Stepwise mutation of a nanobody against a thioredoxin domain-containing protein

The target is a thioredoxin domain-containing protein from Paracoccaceae, possibly a single domain of it, with the sequence: MDYVKMTCLKCGQGNRAPKDKMNDAPKCANCGQGLMSDKALDVTPQLLDKAKGLDDTLLVVDFWAPWCGPCRAMAPEFNKAAQALKGKARLVKLNTEQYQAD

The starting nanobody, numbered sequentially and not by an antibody scheme, is: QVQLQESGGGLVQAGGSLRLSCAASGRGFIILAMGWFRKAPGKEREFVAAIGWSGGSTYYADSVKGRFAFSRDNAKNTVYLQMNSLKPEDTAVYYCVARGLYREGNYLVIRNIYWGQGTQVTVSS

Backbone model:
Amino acid sequence: MDYVKMTCLKCGQGNRAPKDKMNDAPKCANCGQGLMSDKALDVTPQLLDKAKGLDDTLLVVDFWAPWCGPCRAMAPEFNKAAQALKGKARLVKLNTEQYQAD
Amino acid sequence: QVQLQESGGGLVQAGGSLRLSCAASGRGFIILAMGWFRKAPGKEREFVAAIGWSGGSTYYADSVKGRFAFSRDNAKNTVYLQMNSLKPEDTAVYYCVARGLYREGNYLVIRNIYWGQGTQVTVSS
């Protein structure tokens, strides 16, 4: 049975889920949070670094800022993409004004 | 490397029109969104307009709504800002910005791609 590794985007726990169960709402073994999401989730730099190193699933990272007009123009489309790609990729966003220079 | 080149600025009388262009060049990225901001002496940088990758998601600052129209030519990686009914308060250096999608290892990232030197727009009364 093939497994994929995924970092929980709430608590940071590394998880393994069977590849053929990715659409069955796999949950974090530590905190119970669903590992896949239909929304773009906010992440910290520390969580992002762990996910980039651990995860087998495709991660798409939006580095954005509140003052950025094009970031705001893209946000609804990014959220729709997160919904359409649930089970296939995880879309996350990092606010560069809040988390500078870690 | 990615480069943005603004053009189309100039001197125009109040009530006149200008069309700004911003062309993106380089490789290793896909442009997802573009925008314009402007900077006048003694003022903070101001958002003007933005357009998403579908072309249907356009956003304007309240101060320019109804006067400025943003469009995109995906084949040329170029956007245009049509500026009509120009006022002296539109005088500024206009800069474009783009949202680029890049592959970094086994993941994808989206970041801003900044500038050019900008293009000066001066509206005389």

All structures and outcomes described here are computed, and none has been measured.

The first step, I51S+Y59R+L108S, changes three binder residues. In CDR2, I51 grazes target A73 and Y59 rests against it. In CDR3, L108 lies against target L58 and V60 and forms backbone hydrogen bonds with L59 and V61 of a target strand. The variant underperforms badly in silico and yields no reliable complex. Replacing a leucine with a small polar residue on this hydrophobic patch is a plausible cause, but the three effects cannot be separated.

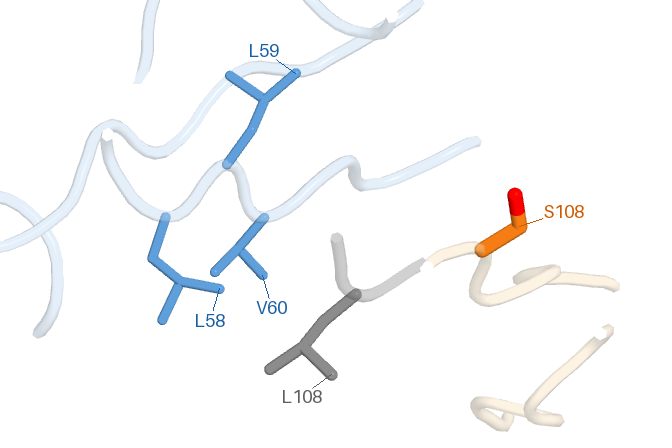
L108S near target L58, L59 and V60, with the variant laid onto the earlier pose, the old side chain gray, the new one orange and target residues blue. These views use one predicted model apiece and draw its polar contacts as dashes; the text goes by what most predictions agree on, which may be fewer bonds.

The next step is V109W, at a CDR3 valine that touches target F63. Predicted affinity falls sharply, and the binder cannot be placed with confidence. The indole may be too large for a residue lying between two others that pair with the target strand.

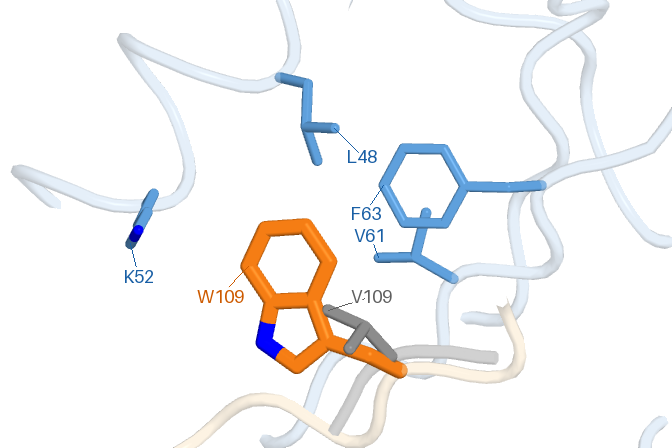
V109W with target L48, K52, V61 and F63.

Y107M replaces a CDR3 tyrosine that hydrogen-bonds to target K52 and contacts both K52 and L59. The modelled interaction gets stronger, and this variant becomes the baseline. M107 gives up the hydrogen bond but keeps both contacts and also reaches target V61, while binder N106 gains hydrogen bonds to the backbone of target K52 and D55. A flexible, nonpolar chain probably fits here better than a rigid ring and lets its neighbor settle against the target.

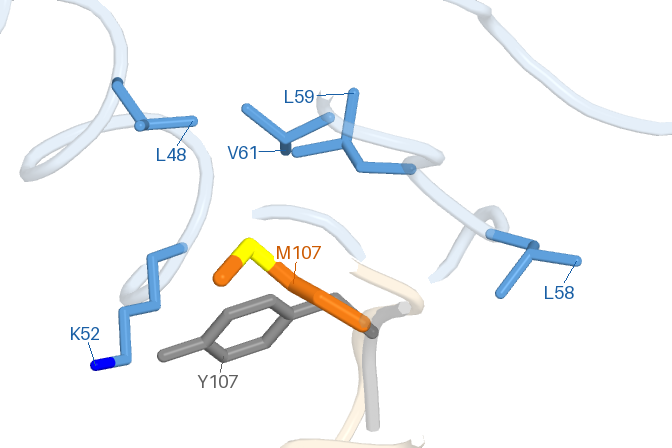
Y107M with target K52, L59 and V61.

In A33G+L108I+I110F, the CDR1 alanine being replaced touches target P70 and M74, and binder L108 covers target L58 and V60. Binder I110 pairs through its backbone with target V61 and F63 and lays its side chain against D62, M74 and F78. The combination is predicted to be strongly deleterious and gives no dependable structure. It removes a contacting methyl group and reshapes two side chains along the paired strand, and any of these changes could be responsible.

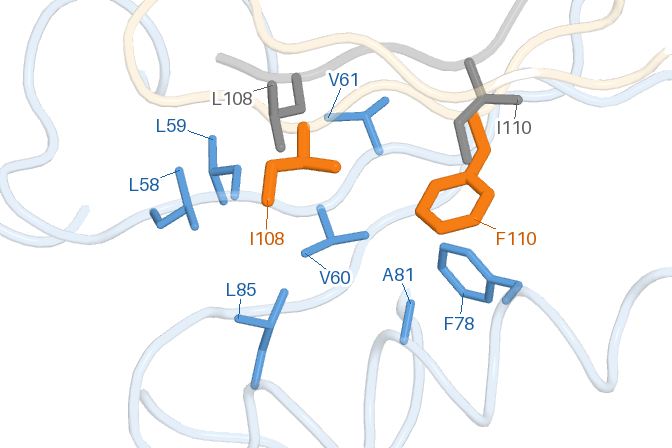
I110F and L108I with target L58, V60, V61 and F78.

R99K+V109L alters two CDR3 residues. R99 forms a salt bridge with target D62, hydrogen-bonds to the F63 backbone and lies against P70, C71 and M74, while binder V109 touches target F63. The variant is far inferior by the score. K99 keeps both polar interactions but loses target P70, and L109 adds target V61. Binder E104 gains a salt bridge with target K52, whereas binder W53 and S54 lose their backbone hydrogen bonds to target E77. The binder may be gaining on one side of the site at the expense of the other.

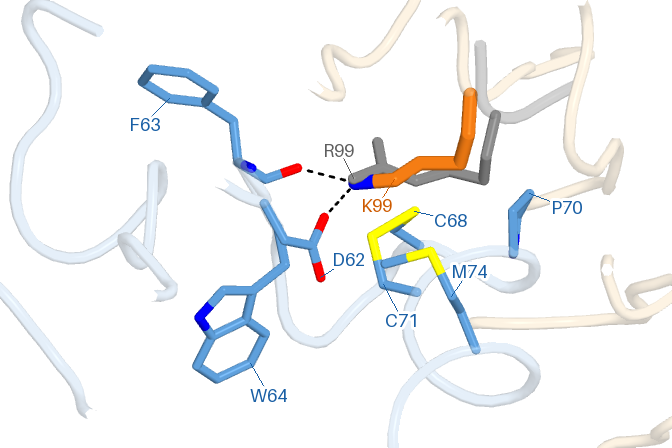
R99K with target D62, F63, P70, C71 and M74.

R99D changes the same arginine, the partner of target D62, on its own. Predicted affinity falls. The binder adopts a different pose, in which D99 only brushes target M74 and F78. A short, negative side chain cannot replace the salt bridge and is likely to be repelled by the target aspartate.

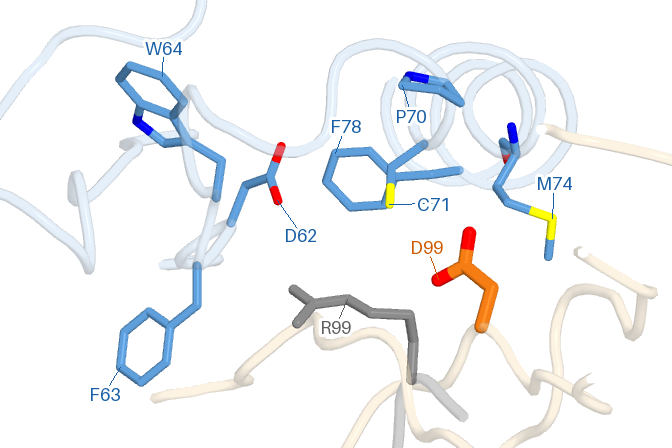
R99D with target D62, M74 and F78.

L108P replaces the binder leucine that covers target L58 and V60 and pairs with L59 and V61. The modelled interaction gets much weaker. P108 keeps both side-chain contacts and the bond to target V61, but the bond to L59 disappears, consistent with proline having no amide hydrogen to donate. Binder W53, S54 and N106 also lose hydrogen bonds. Intact strand pairing appears to help position the rest of the binder.

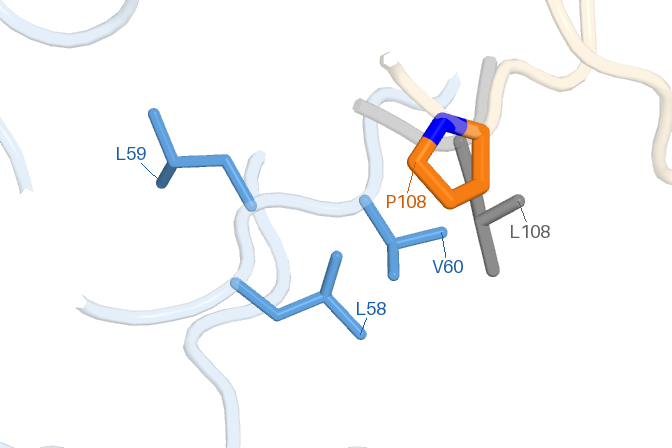
L108P with target L58, L59 and V60.

The next mutation, G52W, is at a CDR2 glycine in marginal contact with target A73 and E77. The variant is inferior by the score. W52 lies against target M74 and E77, but binder W53 loses its contacts with those same residues, including a backbone hydrogen bond. The new ring seems merely to displace its neighbor, and a new salt bridge between binder R45 and target E97 does not make up the loss.

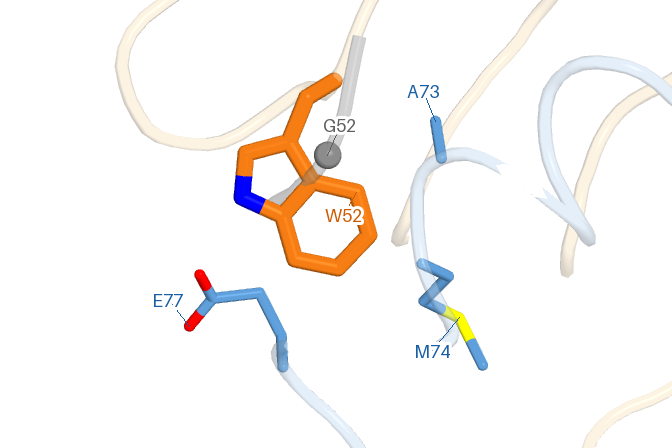
G52W with target A73, M74 and E77.

Y59M+N112L replaces the CDR2 tyrosine resting on target A73 and a CDR3 asparagine that hardly reaches target C68 and C71. This pair outperforms the baseline in silico and is carried forward. M59 contacts target R72 as well as A73, and L112 sits against target W64, A65, W67 and C68. Binder F37 and I113 gain contacts with target P70 and W67, respectively, and binder S57 now hydrogen-bonds to the target A73 backbone. Covering the largely nonpolar loop around W67 is a likely benefit, although neither mutation is tested alone.

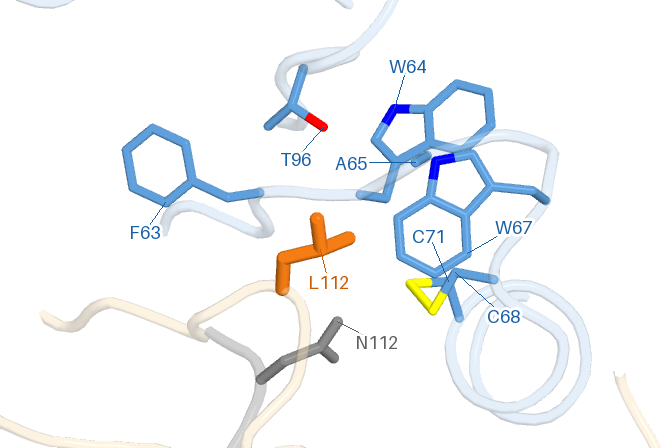
N112L with target W64, A65, W67 and C68.

L32V+S54R+Y102T spans all three CDRs. Binder L32 touches target M74, binder S54 hydrogen-bonds to target E77 through both backbone and side chain, and binder Y102 has no persistent contact. The set is predicted to be neutral and is not retained. V32 still touches M74, T102 stays clear of the target, and R54 only skims E77, forming no salt bridge despite the opposite charges. The serine's hydrogen bonds may therefore be dispensable, unless another change offsets their loss.

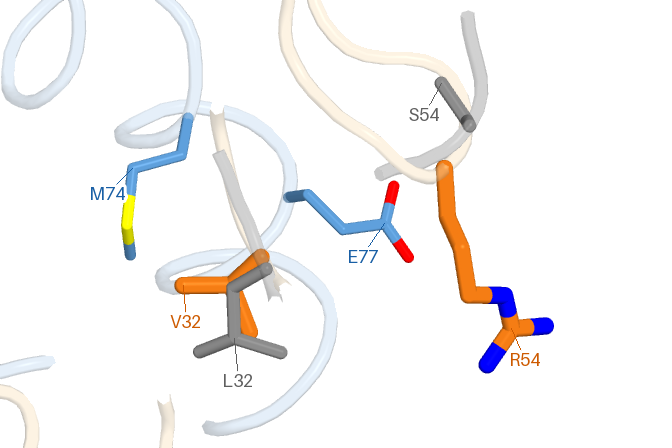
S54R and L32V with target M74 and E77.

A33L+R99V+R111Y changes the binder alanine against target P70 and M74, the arginine paired with target D62, and a CDR3 arginine that now only grazes target F63. Predicted affinity drops steeply, and no trustworthy pose emerges. Valine cannot form the salt bridge and leucine may crowd the space at position 33, but the cost cannot be assigned to one mutation.

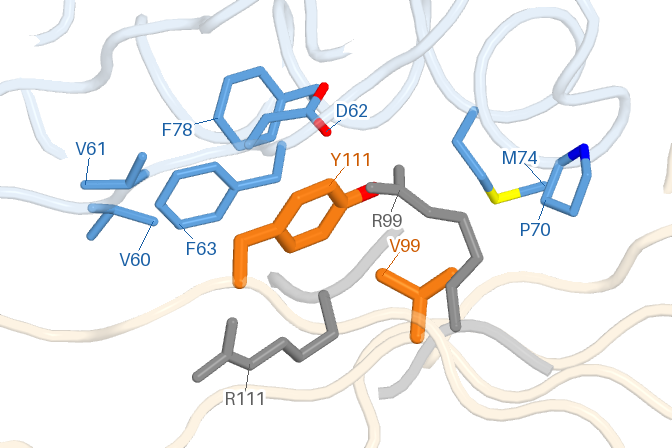
R99V and R111Y with target D62, F63, P70 and M74.

A50F+I51Y+S57Y places three aromatic residues in CDR2. Beforehand, A50 touches target G69 and P70, I51 is at the margin of target A73, and S57 hydrogen-bonds to the A73 backbone. The variant underperforms by a wide margin in silico. F50 retains only P70, Y51 has no stable contact, and Y57 trades the hydrogen bond for contact with target M74. Binder L32 and A33 both lose M74, and A33 also loses P70, suggesting that the added bulk pushes this face of the binder away from the target helix.

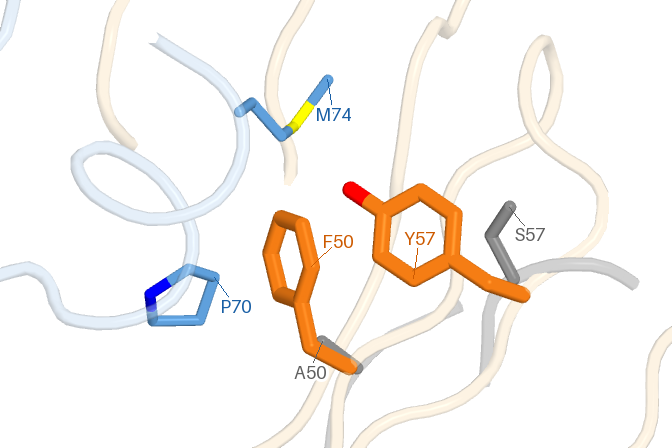
A50F and S57Y with target P70 and M74, the old binder laid onto the new pose.

In L32V+S57N+I113L, the outgoing binder residues are the leucine on target M74, the serine bonded to the target A73 backbone and a CDR3 isoleucine against target W67 and C68. The result is superior by the score and becomes the baseline. V32 and N57 preserve their predecessors' contacts, while L113 keeps W67 and C68 and adds target P70. Leucine's branching may suit this surface better, though the gain can be credited only to the three mutations together.

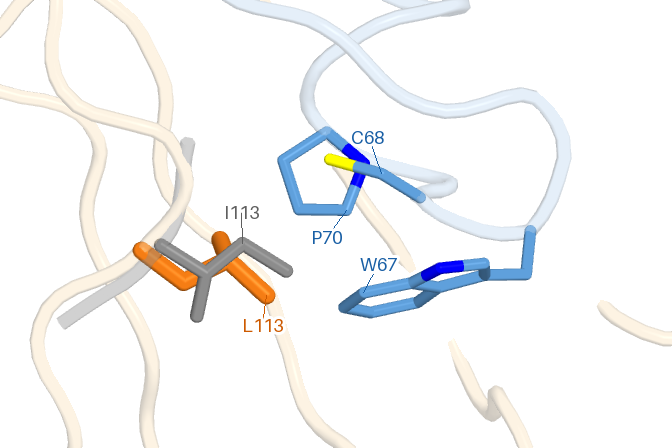
I113L with target W67, C68 and P70.

Y102T is then made alone, at the CDR3 tyrosine with no lasting target contact. Predicted affinity is essentially unchanged, and the baseline stands. T102 makes no contact either, as expected for a position outside the interface, and the loss of a contact between binder I110 and target D62 has no evident cost.

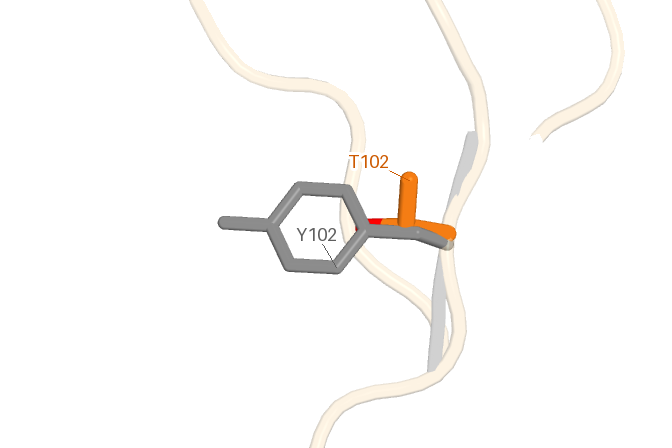
Y102T, with no target residue close enough to be drawn.

R99K now appears as a single mutation, replacing the arginine that engages target D62, F63, P70, C71 and M74. It is predicted to be deleterious. K99 keeps the salt bridge and the hydrogen bond but loses target M74, and binder framework residues F37 and F47 lose target P70. Charge alone seems insufficient, and arginine's longer reach and flat guanidinium group probably fill the site better. The larger loss with R99K+V109L suggests that V109L adds a penalty, although that comparison used an earlier baseline.

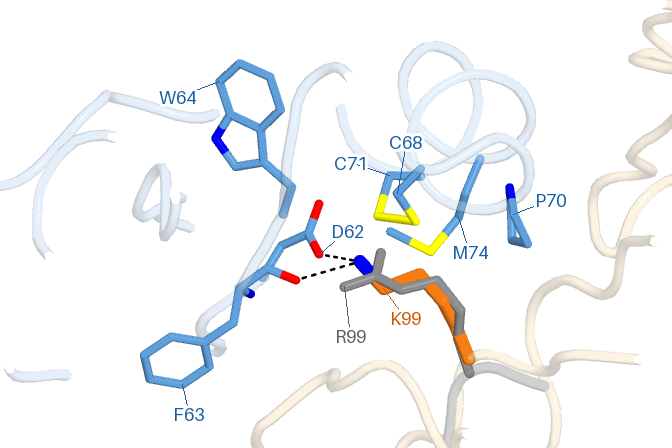
R99K with target D62, F63, P70, C71 and M74.

R99Y+L108I changes that arginine together with the binder leucine on target L58 and V60. The modelled interaction weakens greatly. I108 keeps the leucine's contacts and strand pairing. Y99 touches target P70, C71 and M74 and hydrogen-bonds to D62 and the F63 backbone, but cannot form a salt bridge. Binder F47 loses target P70, and binder W53 loses target M74. The missing charge is a likely contributor, though a cost from L108I cannot be excluded.

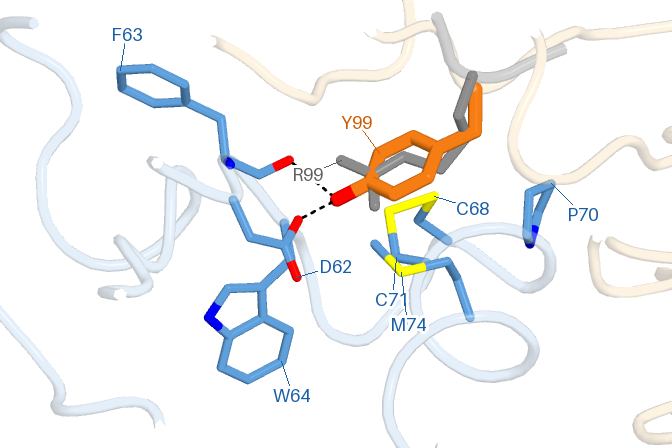
R99Y with target D62, F63, P70, C71 and M74.

S54I+I110F replaces the binder serine bonded to target E77 and the strand-pairing isoleucine against target D62, M74 and F78. The variant is markedly inferior by the score. I54 touches E77 without hydrogen bonding, and F110 keeps the pairing and adds target V60. However, binder A33 loses target M74, and binder F37 and F47 lose target P70. Since the variant carrying S54R lost the same hydrogen bonds with little effect, the larger ring at 110 is the likelier cause, perhaps by wedging the surfaces apart. It is never tested alone.

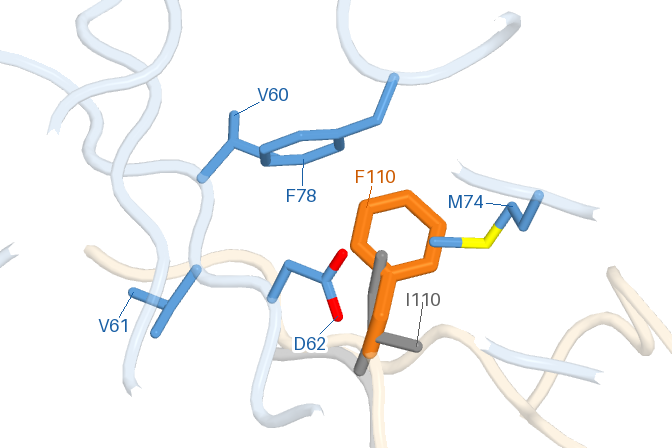
I110F with target V60, D62, M74 and F78.

The best design overall carries L32V+S57N+Y59M+Y107M+N112L+I113L. It far outperforms the starting nanobody in silico, and its interface is predicted with confidence. Its sequence is: QVQLQESGGGLVQAGGSLRLSCAASGRGFIIVAMGWFRKAPGKEREFVAAIGWSGGNTMYADSVKGRFAFSRDNAKNTVYLQMNSLKPEDTAVYYCVARGLYREGNMLVIRLLYWGQGTQVTVSS

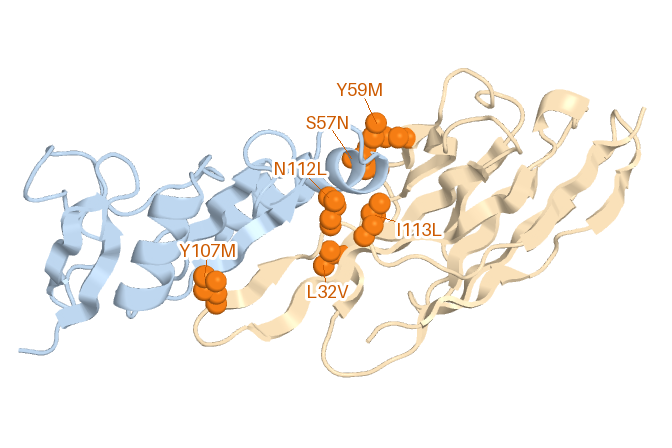
The final complex, with the target pale blue, the binder pale orange and side chains that differ from the start shown as orange spheres.

For this target, the predictions favor a CDR3 whose residues 108 and 110 pair through the backbone with target L59, V61 and F63. Aliphatic side chains suit that stretch, with methionine at 107, leucine at 108, valine at 109 and isoleucine at 110. Binder position 99 favors arginine, which both pairs with target D62 and fills the space beside P70, C71 and M74. Leucines at 112 and 113 cover the target loop around W67 and C68, and each arrives as part of a favorable combination.

Against the target helix from G69 to F78, the predictions favor keeping binder positions 33, 50 and 52 small, with W53 on target M74 and E77, a polar residue at 57 bonding to the target A73 backbone, and methionine at 59. Binder positions 54 and 102 appear more tolerant. They disfavor proline at 108, tryptophan at 52 or 109 and every tested replacement of R99, and, less certainly, phenylalanine at 110 or several added aromatics in CDR2. Added bulk often gains a local contact while costing others across the interface.